# Antibody Fv mutants against the ParE toxin

The target is the ParE toxin of the bacterial parDE type II toxin-antitoxin system: MSCWTVRLTDRAAQDVEDILDWTLEQFGPLQLESYTDVINDALEALNAGPQLIDVRWRPELGDDVATLHVARHGRKGRHQLVFRVDETACLIEILRVLHDSMDLQRHLDS

The starting Fv, with heavy (HC) and light (LC) chains each numbered sequentially: VH: EVQLVQSGAEVKKPGSSVKVSCKASGYTFRRRAISWVRQAPGQGLEWMGVIMLSIGFINYAQKFQGRVTITADESTSTAYMELSSLRSEDTAVYYCARASGEIGGAFKYWGQGTLVTVSS VL: NFMLTQPHSVSESPGKTVTISCTRSSGDIELDSVQWYQQRPGSAPTTVIYENNKRPSGVPDRFSGSIDSSSNSASLTISGLKTEDEADYYCQSFDFLSSVQVFGGGTKLTVL

This is the structural model for those sequences.
Amino acid sequence: MSCWTVRLTDRAAQDVEDILDWTLEQFGPLQLESYTDVINDALEALNAGPQLIDVRWRPELGDDVATLHVARHGRKGRHQLVFRVDETACLIEILRVLHDSMDLQRHLDS
Amino acid sequence: EVQLVQSGAEVKKPGSSVKVSCKASGYTFRRRAISWVRQAPGQGLEWMGVIMLSIGFINYAQKFQGRVTITADESTSTAYMELSSLRSEDTAVYYCARASGEIGGAFKYWGQGTLVTVSS
Amino acid sequence: NFMLTQPHSVSESPGKTVTISCTRSSGDIELDSVQWYQQRPGSAPTTVIYENNKRPSGVPDRFSGSIDSSSNSASLTISGLKTEDEADYYCQSFDFLSSVQVFGGGTKLTVL
Repeated sequence: MSCWTVRLTDRAAQDVEDILDWTLEQFGPLQLESYTDVINDALEALNAGPQLIDVRWRPELGDDVATLHVARHGRKGRHQLVFRVDETACLIEILRVLHDSMDLQRHLDS
Repeated sequence: EVQLVQSGAEVKKPGSSVKVSCKASGYTFRRRAISWVRQAPGQGLEWMGVIMLSIGFINYAQKFQGRVTITADESTSTAYMELSSLRSEDTAVYYCARASGEIGGAFKYWGQGTLVTVSS
Repeated sequence: NFMLTQPHSVSESPGKTVTISCTRSSGDIELDSVQWYQQRPGSAPTTVIYENNKRPSGVPDRFSGSIDSSSNSASLTISGLKTEDEADYYCQSFDFLSSVQVFGGGTKLTVL
């Protein structure tokens, strides 16, 4: 039974907007529609809680910090959700949405 | 409106490096990607790579990986392409270009091109 | 990634129709939009077709684009050829996952 709420920080919401603007401007509206669904499906998966098989815990980034790559179930994607888990509040807070080639420590510290 | 203005032509010796600039205006620089495309004399267009500051993203075509460095300076709205270990076959016109979703991701805006001549 | 193969040159007389092919070596051509560019000597390319078959504003309707899934190819068709159509033509597509753009080798159109 899931009690989880998934919430984007303002910074993570901006990350998504920037990624989708990039996708539209570089690849056009069909790719935008497809990738919007990929990102949204990953966010919706976290409504079941952080104990998904493809969640990776990142203690080097902070206590209760984990990542989920959006390329799930054969979907194409290069981004990962960076989130913090509050078990007591049943809250998953998306801190950033970053390309998987990026240095996570550097981009979280700013 | 949107303009991409590149640095002037250069003559280089083999083994050296070249850095071409592309000053952008008419839009929010960090929020749009800039690609670099080159064209050797009498040859076709080659995509070299792309940078977009707002998402912290840089990518290169495999052919140029290890020799090309693309950077940008938001304070001057300028992108740079540096190609190292130059050879005679690197003689080409180098363009910066911006794609637009209004035309399906095709490159809508092009700089005027920068001729780089590599001669011994 | 993939390659886009075009004929090196084509020629045709004014008033006639020419078709320039663009064959994709791997992956389904239907999945990644094909763009077409015209380039005259000394100038940067300009877009004449985007999203397989759409024309930007200002491009004459004698320019058209199409996709053939069975041959995994795209085509640019120019009807009512004019001498000003003499130029180099490039197709272009992309690989979304690797975030690369790929140009075809280019086709020189001569109008005789």

Every structure and outcome here reflects a computed view of the interface, not a laboratory measurement.

## HC G56->Q + HC F57->Y + HC G101->K

In the starting design, our first baseline, HC G56 grazes target M102, HC F57 rests against target W22 and H99, and HC G101 makes a backbone hydrogen bond to target E25. With these mutations, the target is predicted to find the Fv a far looser partner. The mutant has no reliable pose, so blame cannot be assigned, and the baseline stays.

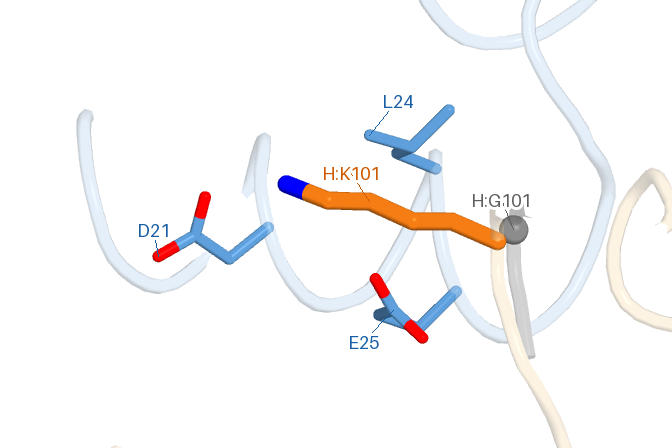
HC G101->K overlaid on the baseline pose, with the old residue gray, the new one orange, and target D21, L24 and E25 blue. These views use one predicted model apiece and draw its polar contacts as dashes; the text goes by what most predictions agree on, which may be fewer bonds.

## LC L97->H

LC L97, in CDR-L3, lies along target K76, G77 and R78. The computed binding call is much weaker than the baseline. No convincing pose emerges; histidine may lose leucine's nonpolar packing without offering this basic loop a complementary charge.

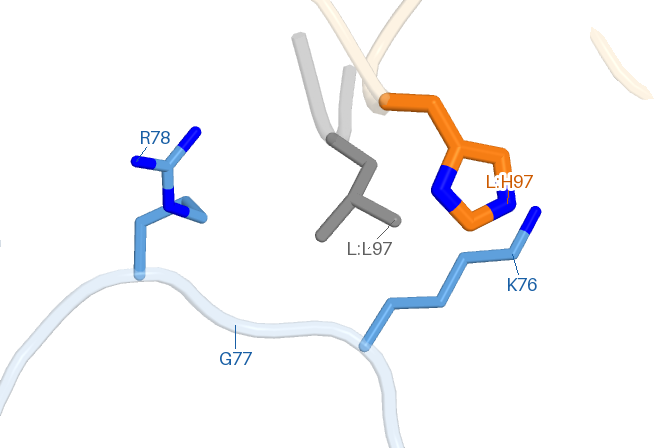
LC L97->H overlaid on the baseline pose beside target K76, G77 and R78.

## HC G104->P

HC G104, in CDR-H3, only brushes target F27, G28 and P29. According to the prediction, this mutant binds better, and it becomes the baseline. Proline packs against target L24 and P29, probably adding nonpolar contact while stiffening the loop. HC R31 gains salt bridges to target E17 and D21, HC A99 shifts from target Q26 to E25, and HC G101 loses its hydrogen bond.

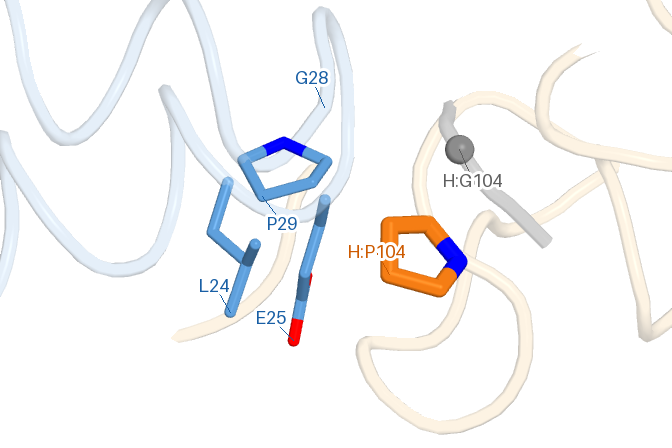
HC G104->P with target L24, E25, G28 and P29.

## HC A106->H + LC E30->L

HC A106 has marginal contact with target E25, as LC E30 does with target L30. Building in both mutations is expected to loosen binding greatly, so neither is kept. Those faint contacts do not explain the loss, and there is no dependable pose to inspect.

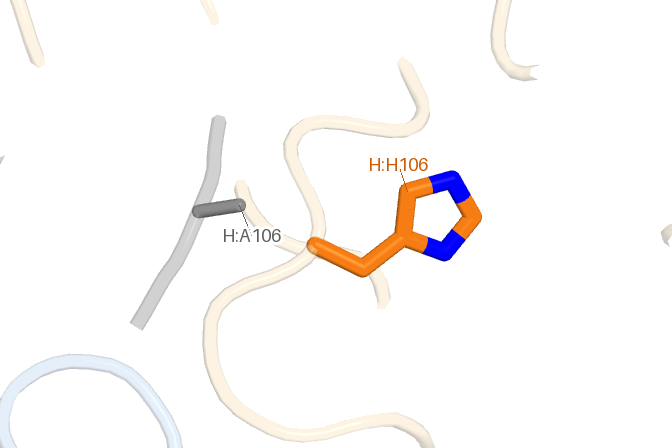
HC A106->H, with no target residue close enough to draw.

## HC S100->R

HC S100, in CDR-H3, just reaches target E25. The modelled verdict is a large weakening, and serine stays. The complex cannot be placed confidently. Despite the nearby acid, arginine may simply be too bulky for this position.

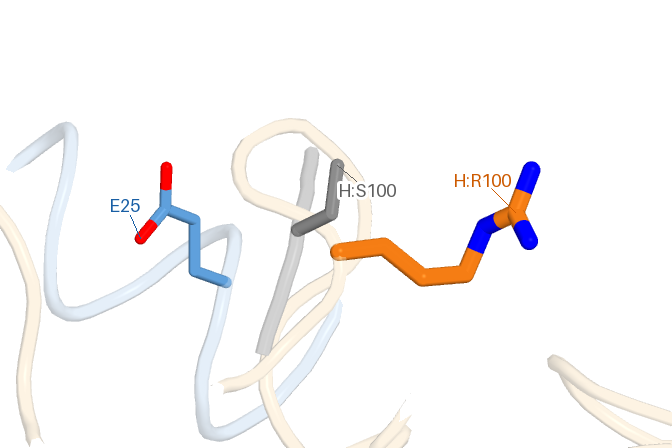
HC S100->R overlaid on the baseline pose near target E25.

## LC F94->G + LC S99->E

In CDR-L3, LC F94 leans on target F27 and LC S99 on target W22. The prediction has this mutant binding better, and both mutations carry forward. LC E99 keeps the tryptophan contact, forms a salt bridge with target R78 and hydrogen-bonds to target H99. LC G94 hardly reaches target F27, and LC L97 loses its packing against target G77 and R78. The new polar bonds plausibly outweigh those losses, though neither mutation is tested alone.

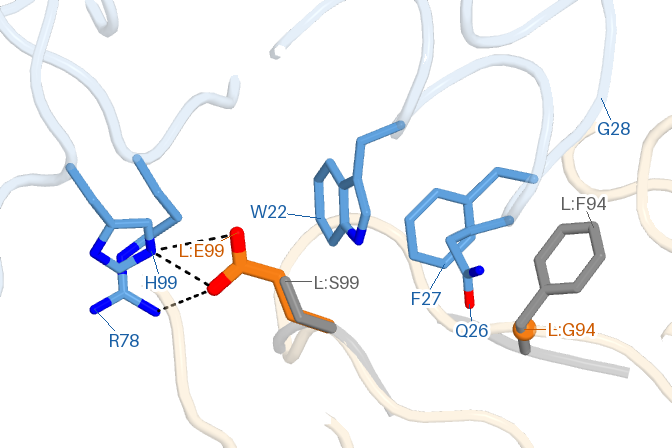
LC F94->G + LC S99->E with target W22, F27, R78 and H99.

## HC M52->V + HC A99->N + HC P104->I

HC M52 contacts target D18 and W22, HC A99 target E25, and HC P104 target L24. The target is predicted to find this mutant much the same partner, so the baseline stands. Valine retains target W22, isoleucine retains target L24, and asparagine hydrogen-bonds to target Q26. That new bond may be offset by lost polar links to target D18 and D21.

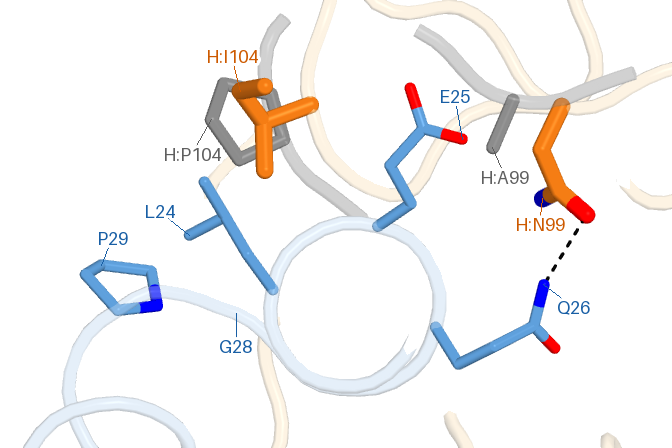
HC A99->N + HC P104->I with target L24, E25, Q26 and P29.

## HC I55->W + LC F96->Y + LC Q101->F

HC I55 sits on target D18, I19 and W22, and LC F96 among target T23, F27, Q31 and Y35. LC Q101 hydrogen-bonds to the backbone of target Q26. The computed call is far weaker binding, and the set is dropped.

Tryptophan keeps target W22 but trades D18 and I19 for H79, H99 and M102. Tyrosine loses target T23, and phenylalanine packs against target Q26 and F27 without the hydrogen bond. The added aromatic contacts apparently cannot replace the lost hold on the helix.

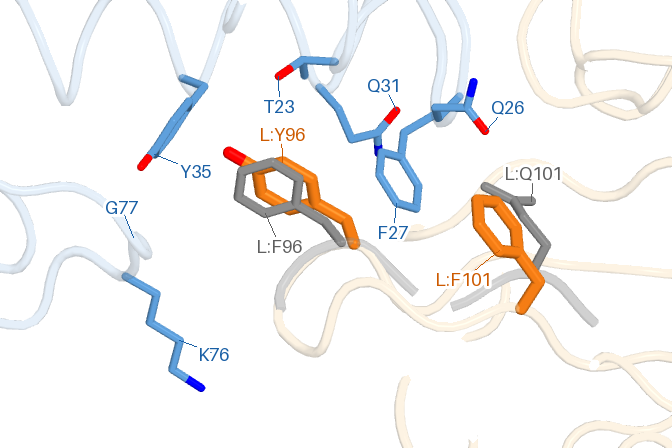
LC F96->Y + LC Q101->F with target T23, Q26, F27, Q31 and Y35.

## HC G56->D

HC G56, in CDR-H2, still only skims target M102. By the prediction, this mutant binds better and becomes the baseline. Aspartate hydrogen-bonds to target H107, while LC L97 regains target R78. A short acid likely suits this spot because it reaches a polar partner that glycine cannot.

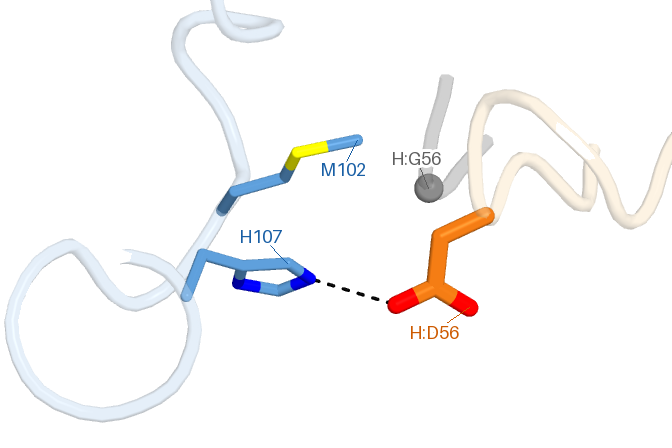
HC G56->D with target M102 and H107.

## HC A99->I

HC A99, at the start of CDR-H3, rests against target E25. With isoleucine there, predicted binding is essentially unchanged, and alanine stays. The larger side chain also touches target Q26, suggesting spare room but little reward for filling it.

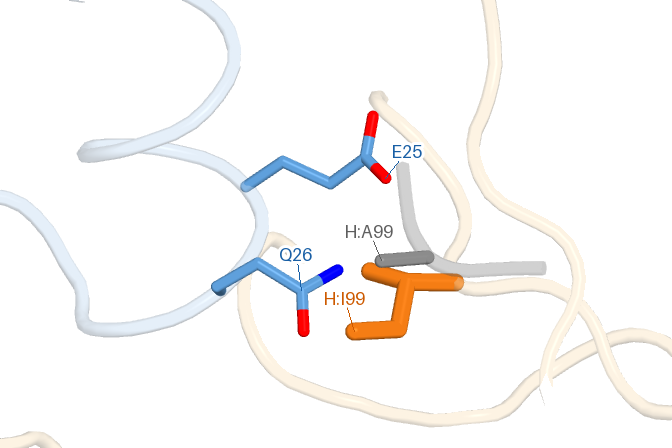
HC A99->I with target E25 and Q26.

## HC R32->H + HC G101->R + LC L97->E

HC R32 forms a salt bridge with target E25, which HC G101 scarcely contacts. LC L97 lies against target K76 and R78, with a backbone hydrogen bond to the latter. The modelled call is improved binding, and all three join the baseline.

HC R101 now bridges to both target D21 and E25, HC H32 hydrogen-bonds to target E25, and LC E97 pairs with target K76. Charge matching on two patches is the likely reason, although the contributions cannot be separated. The earlier loss with lysine at HC 101 may therefore owe more to its companion mutations than to its charge.

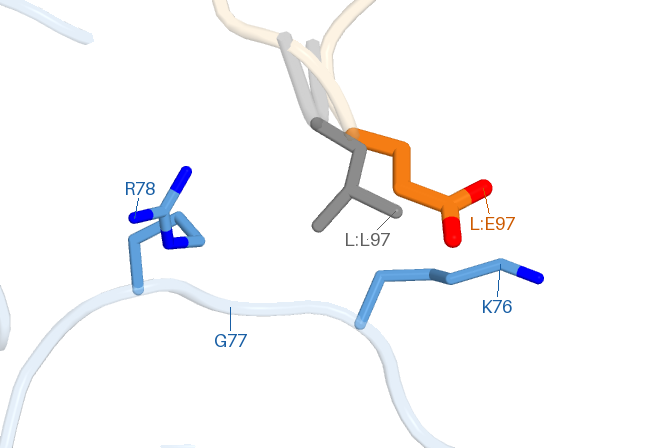
LC L97->E with target K76, G77 and R78.

## HC S100->Y + HC R101->H + LC F96->T

HC S100 grazes target E25, HC R101 pairs with target D21 and E25, and LC F96 nestles among target F27, Q31, Y35 and K76. The prediction puts this mutant far below the baseline. No trustworthy pose results, but crowding at HC 100, lost salt bridges and lost aromatic packing could each contribute.

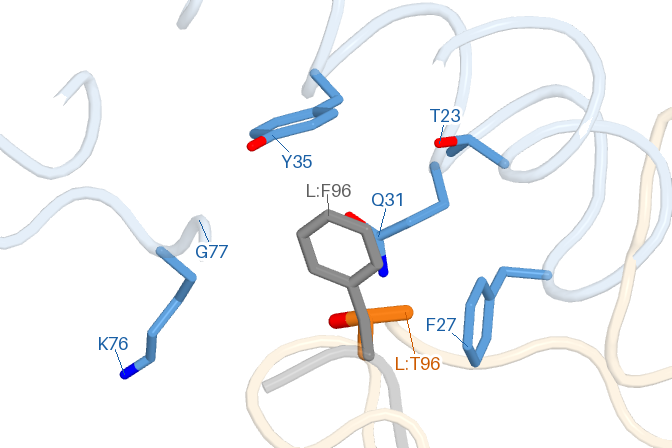
LC F96->T overlaid on the baseline pose near target F27, Q31, Y35 and K76.

## LC S33->Q

LC S33, in CDR-L1, lightly touches target F27. With glutamine, the Fv is expected to be about as tight a partner, so the baseline holds. The new side chain meets target L30, a contact that seems to add little.

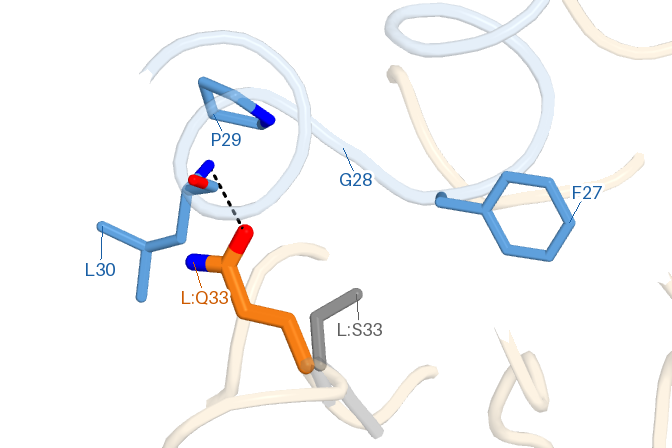
LC S33->Q with target F27, G28, P29 and L30.

## HC F57->R + LC F96->E

HC F57 covers target W22 and H99, while LC F96 contacts target F27, Q31, Y35 and K76. Computed binding is weakened, and both phenylalanines stay. Arginine keeps the old partners and adds a hydrogen bond to target H99, but glutamate loses target Y35 and K76, and LC E99 loses its salt bridge to target R78. Putting a charge against an aromatic patch is a plausible cause, though it is not isolated.

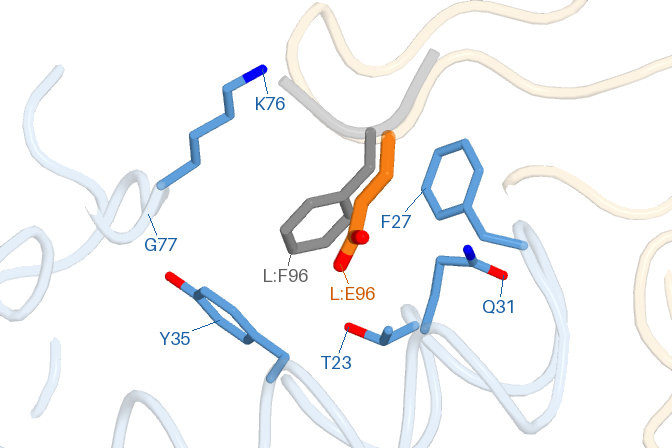
LC F96->E with target F27, Q31, Y35 and K76.

## LC D32->L

LC D32, in CDR-L1, hydrogen-bonds to target Q31. According to the prediction, this mutant binds about as well as the baseline, which is retained. Leucine finds no stable target contact, so the hydrogen bond appears dispensable.

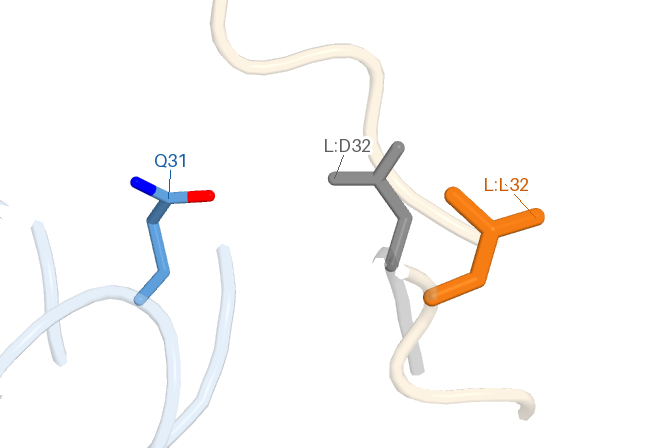
LC D32->L with target Q31.

## The final design and what ParE wants

The best design carries HC R32->H + HC G56->D + HC G101->R + HC G104->P + LC F94->G + LC L97->E + LC S99->E. It has a confidently modelled interface and is predicted to bind far better than the start: VH: EVQLVQSGAEVKKPGSSVKVSCKASGYTFRRHAISWVRQAPGQGLEWMGVIMLSIDFINYAQKFQGRVTITADESTSTAYMELSSLRSEDTAVYYCARASREIPGAFKYWGQGTLVTVSS VL: NFMLTQPHSVSESPGKTVTISCTRSSGDIELDSVQWYQQRPGSAPTTVIYENNKRPSGVPDRFSGSIDSSSNSASLTISGLKTEDEADYYCQSGDFESEVQVFGGGTKLTVL

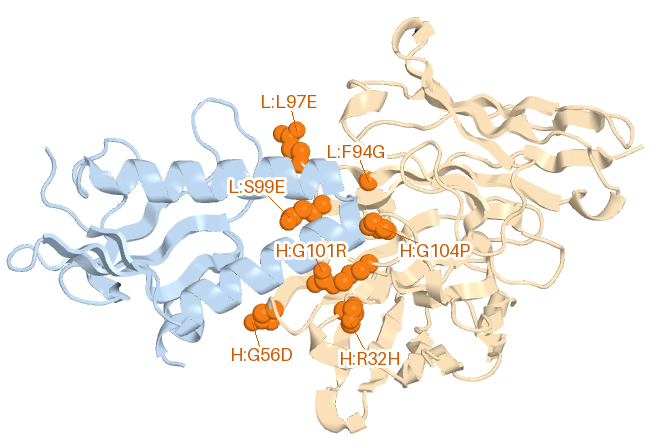
The final complex, with the target pale blue, the Fv pale orange and the changed side chains as orange spheres.

The predictions favor a nonpolar core along the target's helices: HC A33, M52, I55 and F57 around target W22, LC F96 against target F27 and Y35, and proline, or perhaps isoleucine, at HC 104 against target L24.

Around that core they favor complementary charges. HC R31 and R101 meet the acidic patch of target D21 and E25, LC E97 and E99 meet target K76 and R78, and HC D56 engages target R106 and H107.

They disfavor bulk at HC 100 and histidine at LC 97. Every mutant replacing LC F96 or HC F57 also fares worse, though always alongside other mutations. Extra contact from HC 99 or LC 33 brings no clear predicted gain.